Substitutions in a nanobody against an HRDC domain-containing protein

The surface this nanobody covers is mostly the last helix of its target, an HRDC domain-containing protein from Pseudomonadota, along with the tail that follows and a neighbouring arginine-bearing loop. Every structure and binding outcome here comes from computation, not experiment.

Target: MSRRQAGHFDDPDSERLWEALRSCRRRIAEEQGVPPYVIFHDTTLMAMVEARPRSLSEMSGISGVGARKLELYGGEFIAAIAEHEIGYEDPP

Starting nanobody: QVQLQESGGGLVQAGGSLRLSCAASGRISNDYIVGWFRKAPGKEREFVAAIDLSVDSTYYADSVKGRFAFSRDNAKNTVYLQMNSLKPEDTAVYYCVAKRLPLDPRLYALVPRYWGQGTQVTVSS

Co-folded model of the target and the binder:
Amino acid sequence: MSRRQAGHFDDPDSERLWEALRSCRRRIAEEQGVPPYVIFHDTTLMAMVEARPRSLSEMSGISGVGARKLELYGGEFIAAIAEHEIGYEDPP
Amino acid sequence: QVQLQESGGGLVQAGGSLRLSCAASGRISNDYIVGWFRKAPGKEREFVAAIDLSVDSTYYADSVKGRFAFSRDNAKNTVYLQMNSLKPEDTAVYYCVAKRLPLDPRLYALVPRYWGQGTQVTVSS
């Protein structure tokens, strides 16, 4: 196994989504004045990268996403995923 | 292969409105997500809005919420972005982008994005 800290996923697209979800979590955590893990743990965000939920119903099936966190944060993370899916590419 | 054609850009005074169109030459089925990005000189490309056609969900950047709205015409393979209350800060080249989202999310990383050629929007004060 590589000793580098980056590269949680084999493909660059999933790695970029992972970074986007961490950025979304960081923003919310800063707004609320709490550590990032209070929003979601890393393992929960990694499960989001794997499942790429597109609705609150799909998000609710992800381990670590309880009803309270779904209500509070689910929509913002779904939006971050949608933005990633449409937006990653080299500029024209 | 999908080709996208943007139209509806132009010069407008602040406070005015424009409607951008993105017409697809290939089939856009309900398993697509379609969106708009914009690029202004000296700024990074910025997400503007997206619509996920399979769940009929729309997403907007904070800077445009309440001013911009999606609609679509399935018969014409076209999505529209209504842009109201335009500001000089909205001046940019606007690009339509589309991506098919297969049933299996593990395939999303392999699906290409199709980009239009861009349409200029200029908002004068």

Numbering is sequential along each chain and follows no antibody scheme. Substituted residues are always the binder's, and the residues they contact are the target's. At the outset, the binder's Ile33, Phe37, Phe47 and Val97 gather around target Ile86, while CDR2 and CDR3 both reach target Arg54. Each candidate is built on the best design so far and compared with it.

1. The first candidate is Ile33→Lys/Pro105→Arg. Ile33, in CDR1, rests on target Ala82 and Ile86, and Pro105, in CDR3, on Ala51 and Arg52. The pair is expected to weaken the complex greatly. Lys33 forms a salt bridge with Glu85, but the binder's Lys99 loses its own. Arg105 hydrogen-bonds to the target backbone while sitting close to the positive Arg54, and the bond from binder Tyr108 to Arg54 disappears. The added charges probably disrupt more than they contribute.

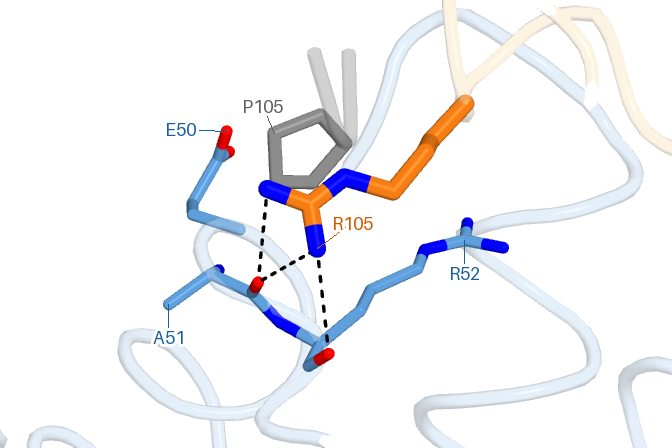
Pro105→Arg beside target Ala51 and Arg52, with the old side chain gray, the new one orange and target residues blue. Throughout, dashed lines are the polar contacts of just the one model drawn; a bond that most other predictions lack is treated as absent in the text.

2. Next comes Tyr59→Val/Val97→Asp/Lys99→Met. Tyr59, in CDR2, lies on target Ile78, Ala79 and Ala82; in CDR3, Val97 touches Ile86 and Lys99 pairs with Glu85. These substitutions make predicted binding far worse, and no reliable pose emerges. Burying a carboxylate against Ile86 is a plausible cause, though the three effects cannot be separated.

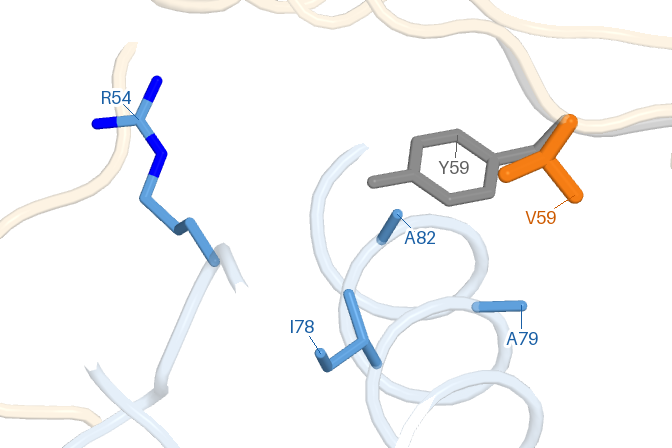
Tyr59→Val overlaid on the earlier pose, with target Ile78, Ala79 and Ala82.

3. Ile33→Met/Val97→Ala/Tyr108→Ser alters two contacts with target Ile86, plus a CDR3 tyrosine that lies against Arg52, Arg54 and Glu85 and hydrogen-bonds to Arg54. This candidate is a much weaker binder in the model, with no dependable placement on the target. Alanine and serine both remove bulk, which may leave the interface underfilled.

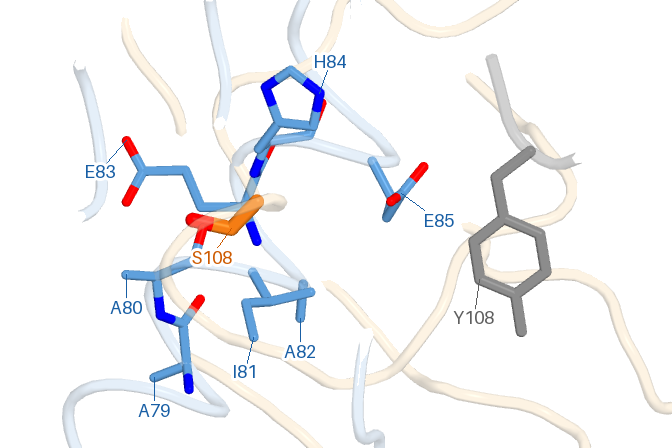
Tyr108→Ser overlaid on the earlier pose, with the target stretch from Ala79 to Glu85.

4. Ser54→Lys/Val55→Thr changes neighbours in CDR2. The serine hydrogen-bonds to target Arg54, which the valine only grazes. The complex is expected to be much weaker, and its geometry is unresolved. Lysine is the likelier culprit, since it replaces a hydrogen-bond acceptor with a positive charge beside an arginine.

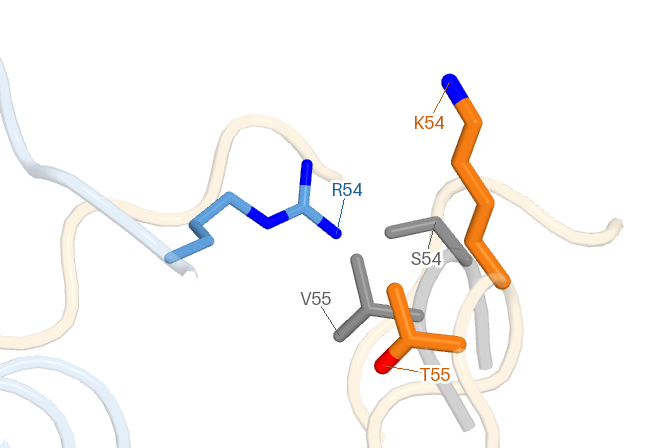
Ser54→Lys/Val55→Thr overlaid on the earlier pose, with target Arg54.

5. Tyr59→His/Tyr108→Pro replaces the tyrosine on the target helix and the one bonded to target Arg54. Together they make the nanobody bind worse in the prediction. His59 keeps Ala79 and Ala82 but loses Ile78, while Pro108 touches Asp13 and Arg52 and gives up Arg54 and Glu85. The lost packing and hydrogen bond probably outweigh a new bond from binder Lys99 to the Glu85 backbone.

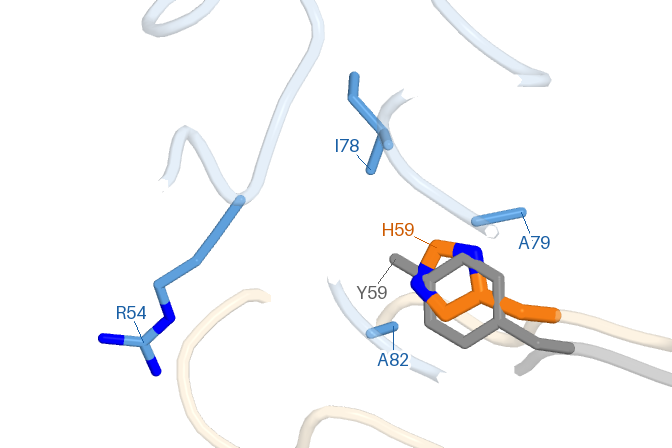
Tyr59→His with target Ile78, Ala79 and Ala82.

6. In Ser54→Lys/Lys99→Arg/Tyr108→Phe, the serine and tyrosine are both hydrogen-bond partners of target Arg54, and the lysine pairs with Glu85. The candidate is predicted to be a far weaker binder and finds no convincing pose. Two substitutions look conservative, but Arg54 would lose both hydroxyl partners and again face a lysine, which may explain the result.

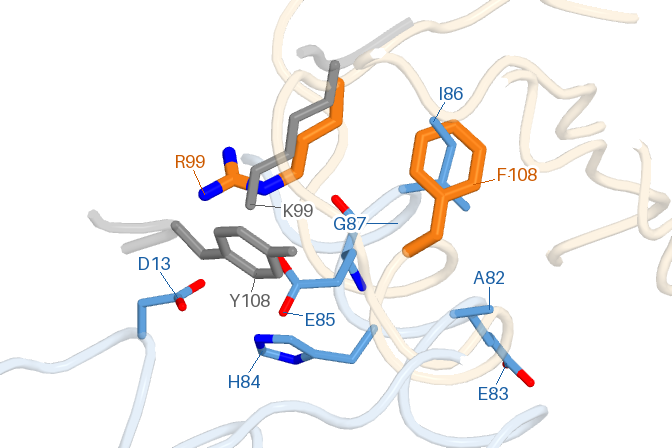
Lys99→Arg/Tyr108→Phe overlaid on the earlier pose, with target Asp13 and Ala82 through Gly87.

7. Leu101→Glu/Arg113→Leu falls within CDR3. Leu101 lies against target Arg54 and Glu85, while Arg113 pairs with Asp13 and hydrogen-bonds to the backbone of His84, Glu85 and Ile86. The expected result is a much weaker complex, without a trustworthy pose. Glutamate could be repelled by Glu85, and a leucine side chain offers no hydrogen bonds to the end of the helix.

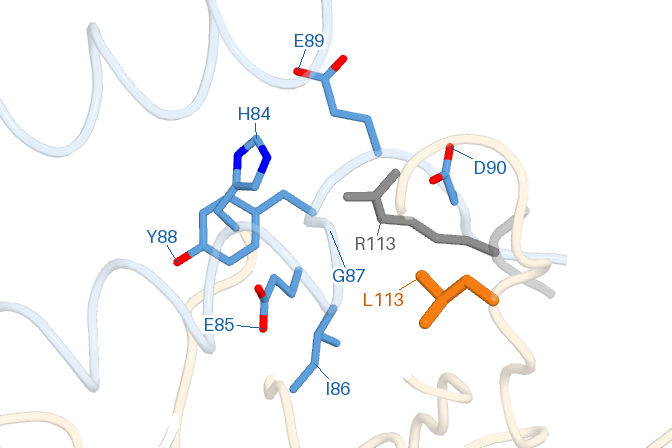
Arg113→Leu with the target segment from His84 to Asp90.

8. Tyr59→Met/Tyr108→Lys returns to the rings that cover target Ile78, Ala79 and Ala82 on one side and Arg52, Arg54 and Glu85 on the other. Modelled binding is far worse, and the nanobody cannot be placed with confidence. A lysine close to two target arginines seems a poor match, although methionine may share the blame.

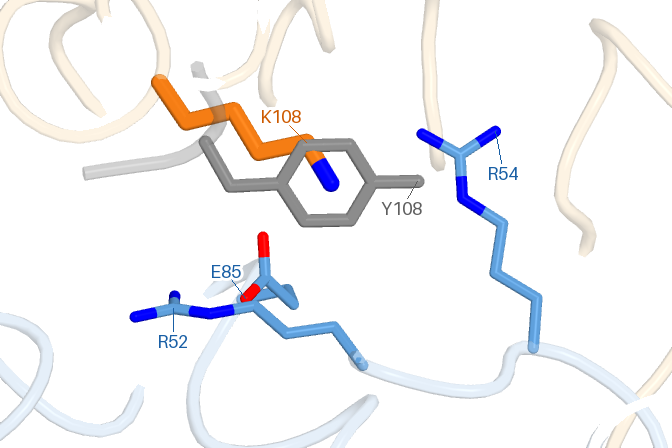
Tyr108→Lys with target Arg52, Arg54 and Glu85.

9. Thr58→Ala/Val97→Ile combines a CDR2 position that has no persistent target contact with the valine against target Ile86. This candidate is a stronger predicted binder and becomes the best design so far. Ala58 stays out of contact, Ile97 still meets Ile86, and the binder's framework Arg45 now touches Tyr88, although binder Arg113 comes near the like charge of Arg16. The extra carbon may fill the space around Ile86 better, but an indirect effect of Ala58 is possible.

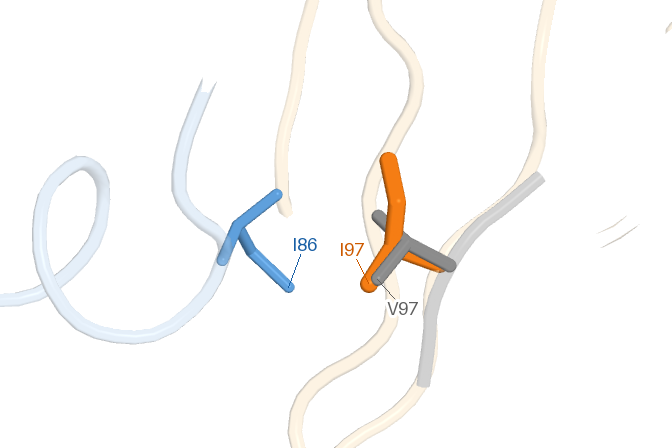
Val97→Ile with target Ile86.

10. Asp52→Ser/Ser54→Tyr changes two CDR2 partners of target Arg54, one making a salt bridge and the other a hydrogen bond. The pair is expected to weaken the complex sharply. Ser52 hardly reaches the arginine, Tyr54 lies against it without a hydrogen bond, and binder Tyr108 loses its bond to it too. Arg54 appears to be stripped of polar partners with too little in return.

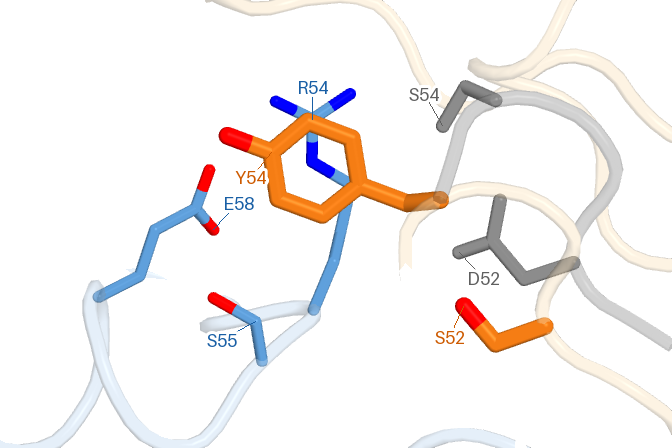
Asp52→Ser/Ser54→Tyr with target Arg54, Ser55 and Glu58.

11. Asp52→Tyr/Tyr59→Ala replaces that same salt-bridging aspartate and the ring over target Ile78, Ala79 and Ala82. The substitutions improve predicted binding, and both are carried forward. The pose shifts: Tyr52 packs against Arg54 and Ala82, while Ala59 retains Ile78 and Ala79. Binder Val55 settles on Arg54 and binder Ser57 bonds to its backbone, though the salt bridge from binder Lys99 to Glu85 is lost. One tyrosine seems to take over Ala82 from the other, letting CDR2 sit closer to the target loop.

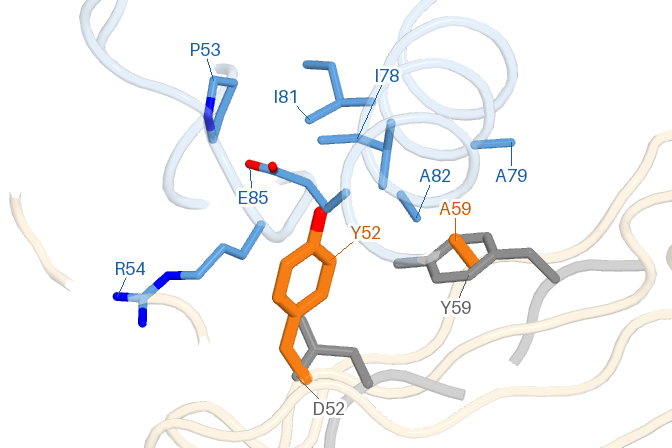
Asp52→Tyr/Tyr59→Ala with target Arg54, Ile78, Ala79 and Ala82.

12. In Val55→Thr/Ser57→Phe/Pro102→Ser, the valine rests on target Arg54, the serine bonds to that residue's backbone and touches Ser55, and the CDR3 proline has no lasting contact. The candidate is a stronger binder in the model and is now the best design so far. Thr55 takes over the backbone hydrogen bond, Phe57 spreads across target Ser55, Leu56 and Ile78, and Ser102 remains clear of the target. Binder Lys99 also regains Glu85. Adding nonpolar coverage while preserving the bond is the likely benefit. Thr55 also appeared in candidate 4, so that loss probably reflects Lys54 or the earlier pose.

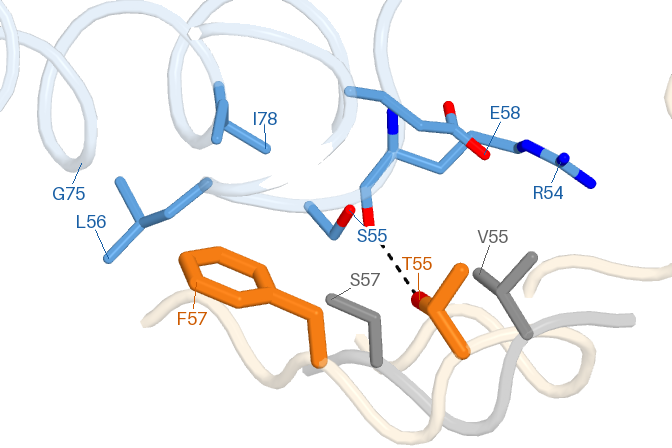
Val55→Thr/Ser57→Phe with target Arg54, Ser55, Leu56 and Ile78.

13. Ala50→Thr/Thr55→Arg/Phe57→Ile changes a CDR2 alanine against target Ile86, the threonine bonded to the Arg54 backbone and the ring reaching Leu56 and Ile78. The complex is expected to be far weaker. Arg55 trades its backbone bond for a salt bridge with Glu58, and Ile57 touches only Ser55. Thr50 still meets Ile86, but binder Phe47 no longer does, and binder Ser54 loses its bond to Arg54. The new ion pair apparently cannot make up for the looser fit.

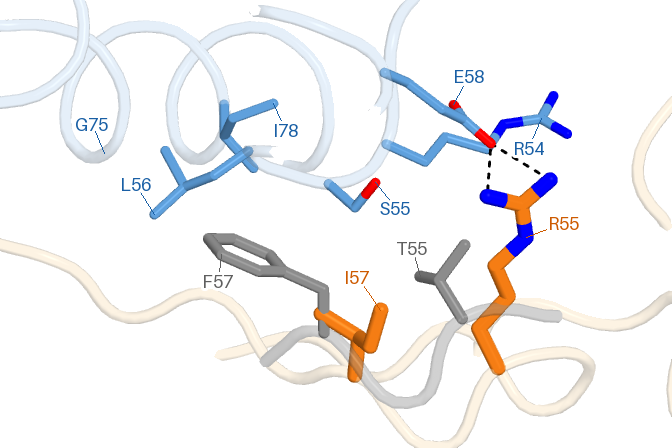
Thr55→Arg/Phe57→Ile with target Arg54, Ser55, Leu56, Glu58 and Ile78.

14. Tyr52→Asp/Ile97→Val restores two starting residues. Tyr52 currently packs against target Arg54 and Ala82 and hydrogen-bonds to the Ala82 backbone, while Ile97 touches Ile86. The reversal makes predicted binding much worse. Asp52 recovers its salt bridge with Arg54 but does not reach Ala82, and binder Thr55 loses its hold on Arg54. Val97 keeps its contact. The tyrosine's span from loop to helix is probably worth more than the charge pair, though valine may add to the loss.

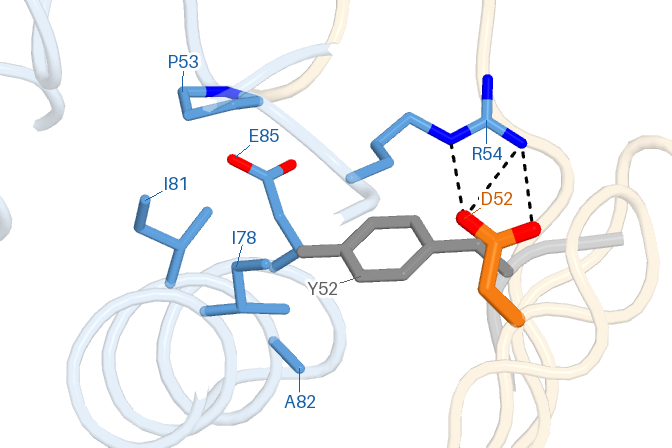
Tyr52→Asp with target Arg54, Ala82 and Glu85.

15. Ala50→Phe/Thr55→Asp/Phe57→Thr revisits the contacts with target Ile86, the Arg54 backbone, and the patch formed by Ser55, Leu56 and Ile78. This candidate is computed to be a far weaker binder, with no settled pose. A ring at position 50 may crowd Ile86, while threonine at 57 is probably too short to cover the patch.

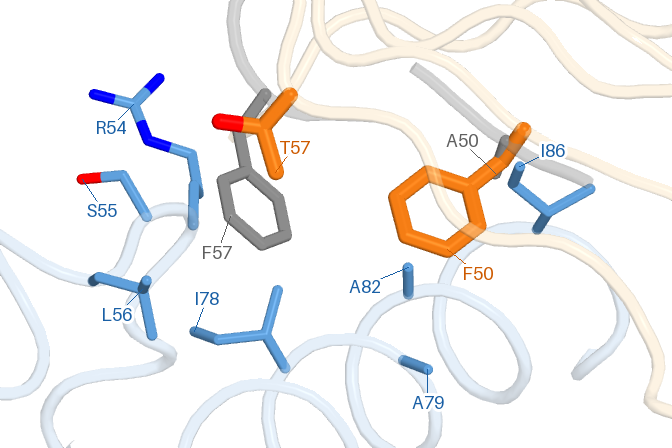
Ala50→Phe/Phe57→Thr overlaid on the earlier pose, with target Ser55, Leu56, Ile78 and Ile86.

16. In Tyr52→Asp/Leu101→Val/Tyr108→Arg, Tyr52 spans target Arg54 and Ala82, and Leu101 touches Arg54 and Glu85. Tyr108 by now lies against Asp11, Asp13 and Arg52, hydrogen-bonding to the last. The substitutions are expected to weaken the complex. Asp52 pairs with Arg54 and Arg108 with Glu85, but Arg108 also sits near the positive Arg54. Val101 loses Glu85, and binder Ser54 loses its hydrogen bond. Again, salt bridges seem a poor exchange for aromatic packing at these positions.

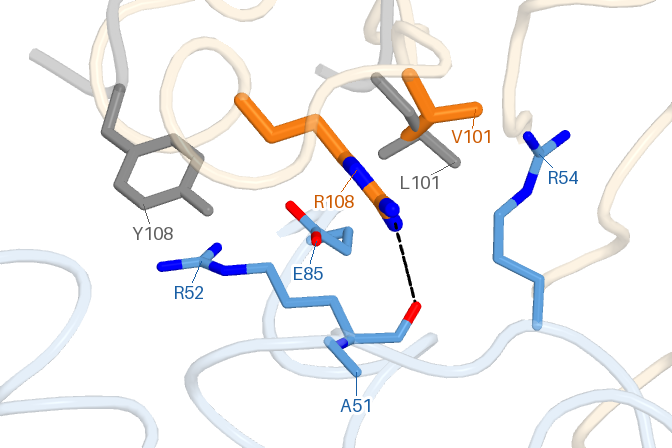
Leu101→Val/Tyr108→Arg with target Arg52, Arg54 and Glu85, the old binder overlaid on the new pose.

17. Ala50→Asp/Ser54→Tyr/Phe57→Ala alters the alanine on target Ile86, the serine bonded to Arg54 and the ring over Leu56 and Ile78. Binding is far worse in the prediction, which yields no credible pose. Any of the three could contribute, by placing a charge against a nonpolar residue, displacing a hydrogen bond or uncovering the patch.

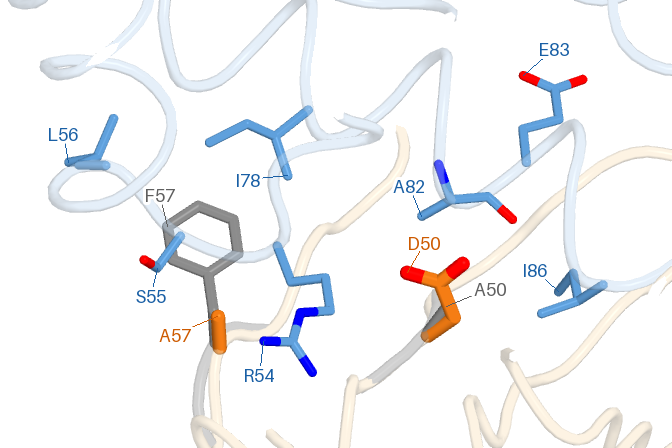
Ala50→Asp/Phe57→Ala overlaid on the earlier pose, with target Leu56, Ile78 and Ile86.

18. In Phe57→Tyr/Ala59→Ser/Arg113→Tyr, Phe57 covers target Ser55, Leu56 and Ile78, and Ala59 touches Ala79. Arg113 bonds to the backbone of His84 and Glu85 and pairs with Glu89. The candidate is predicted to bind about equally well, and the best design so far stays in place. Tyr57 and Ser59 preserve their predecessors' contacts, while Tyr113 bonds to the Ile86 backbone and packs against Ile86 and Glu89. These similar contacts probably account for the tolerance.

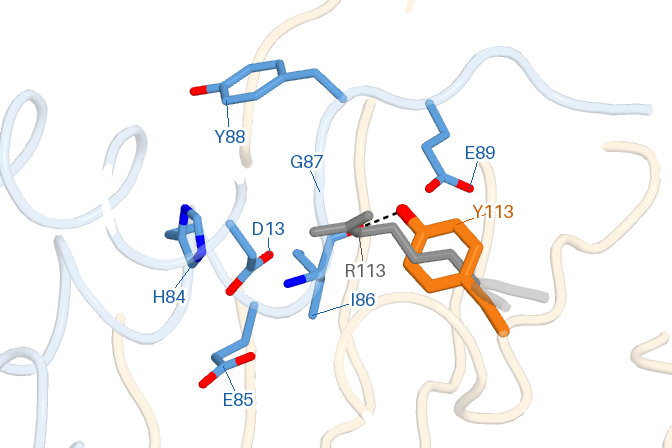
Arg113→Tyr with target His84, Glu85, Ile86 and Glu89.

The best design overall is candidate 12, which carries Asp52→Tyr/Val55→Thr/Ser57→Phe/Thr58→Ala/Tyr59→Ala/Val97→Ile/Pro102→Ser. It is predicted to bind far better than the starting nanobody, with a confidently modelled interface.

Final sequence: QVQLQESGGGLVQAGGSLRLSCAASGRISNDYIVGWFRKAPGKEREFVAAIYLSTDFAAYADSVKGRFAFSRDNAKNTVYLQMNSLKPEDTAVYYCIAKRLSLDPRLYALVPRYWGQGTQVTVSS

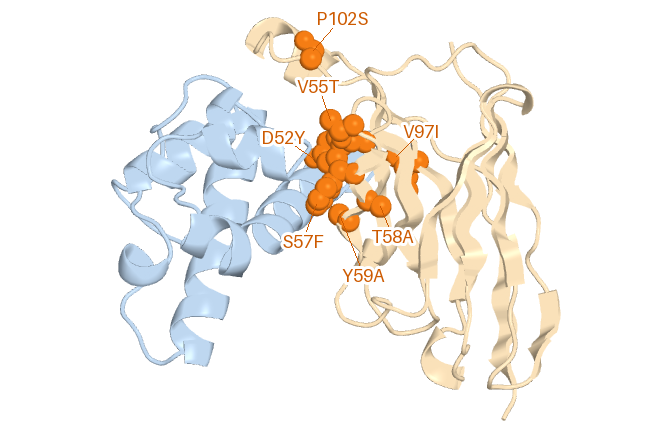
The final complex, with the target pale blue, the binder pale orange and side chains that differ from the start as orange spheres.

Since every substitution came with others, the preferences at single positions are inferences. The predictions favor a nonpolar enclosure for target Ile86, built from the binder's Ile33, Phe37, Phe47, a small Ala50 and Ile97. In CDR2 they favor a tyrosine at 52 spanning target Arg54 and Ala82, paired with a small residue at 59. Ser54 and Thr55 supply compact hydrogen-bond partners for target Arg54, and position 57 suits an aromatic ring, phenylalanine or tyrosine, over target Leu56 and Ile78.

In CDR3, the favored design keeps Lys99 and Leu101 against target Glu85 and Tyr108 against target Arg52. Position 113 appears to need a long side chain that can hydrogen-bond to the backbone at the helix end, either arginine or tyrosine. The predictions disfavor charge or excess bulk around target Ile86, new positive residues near target Arg52 and Arg54, and giving up the rings at binder positions 52, 57 and 108, even when a salt bridge is gained in exchange.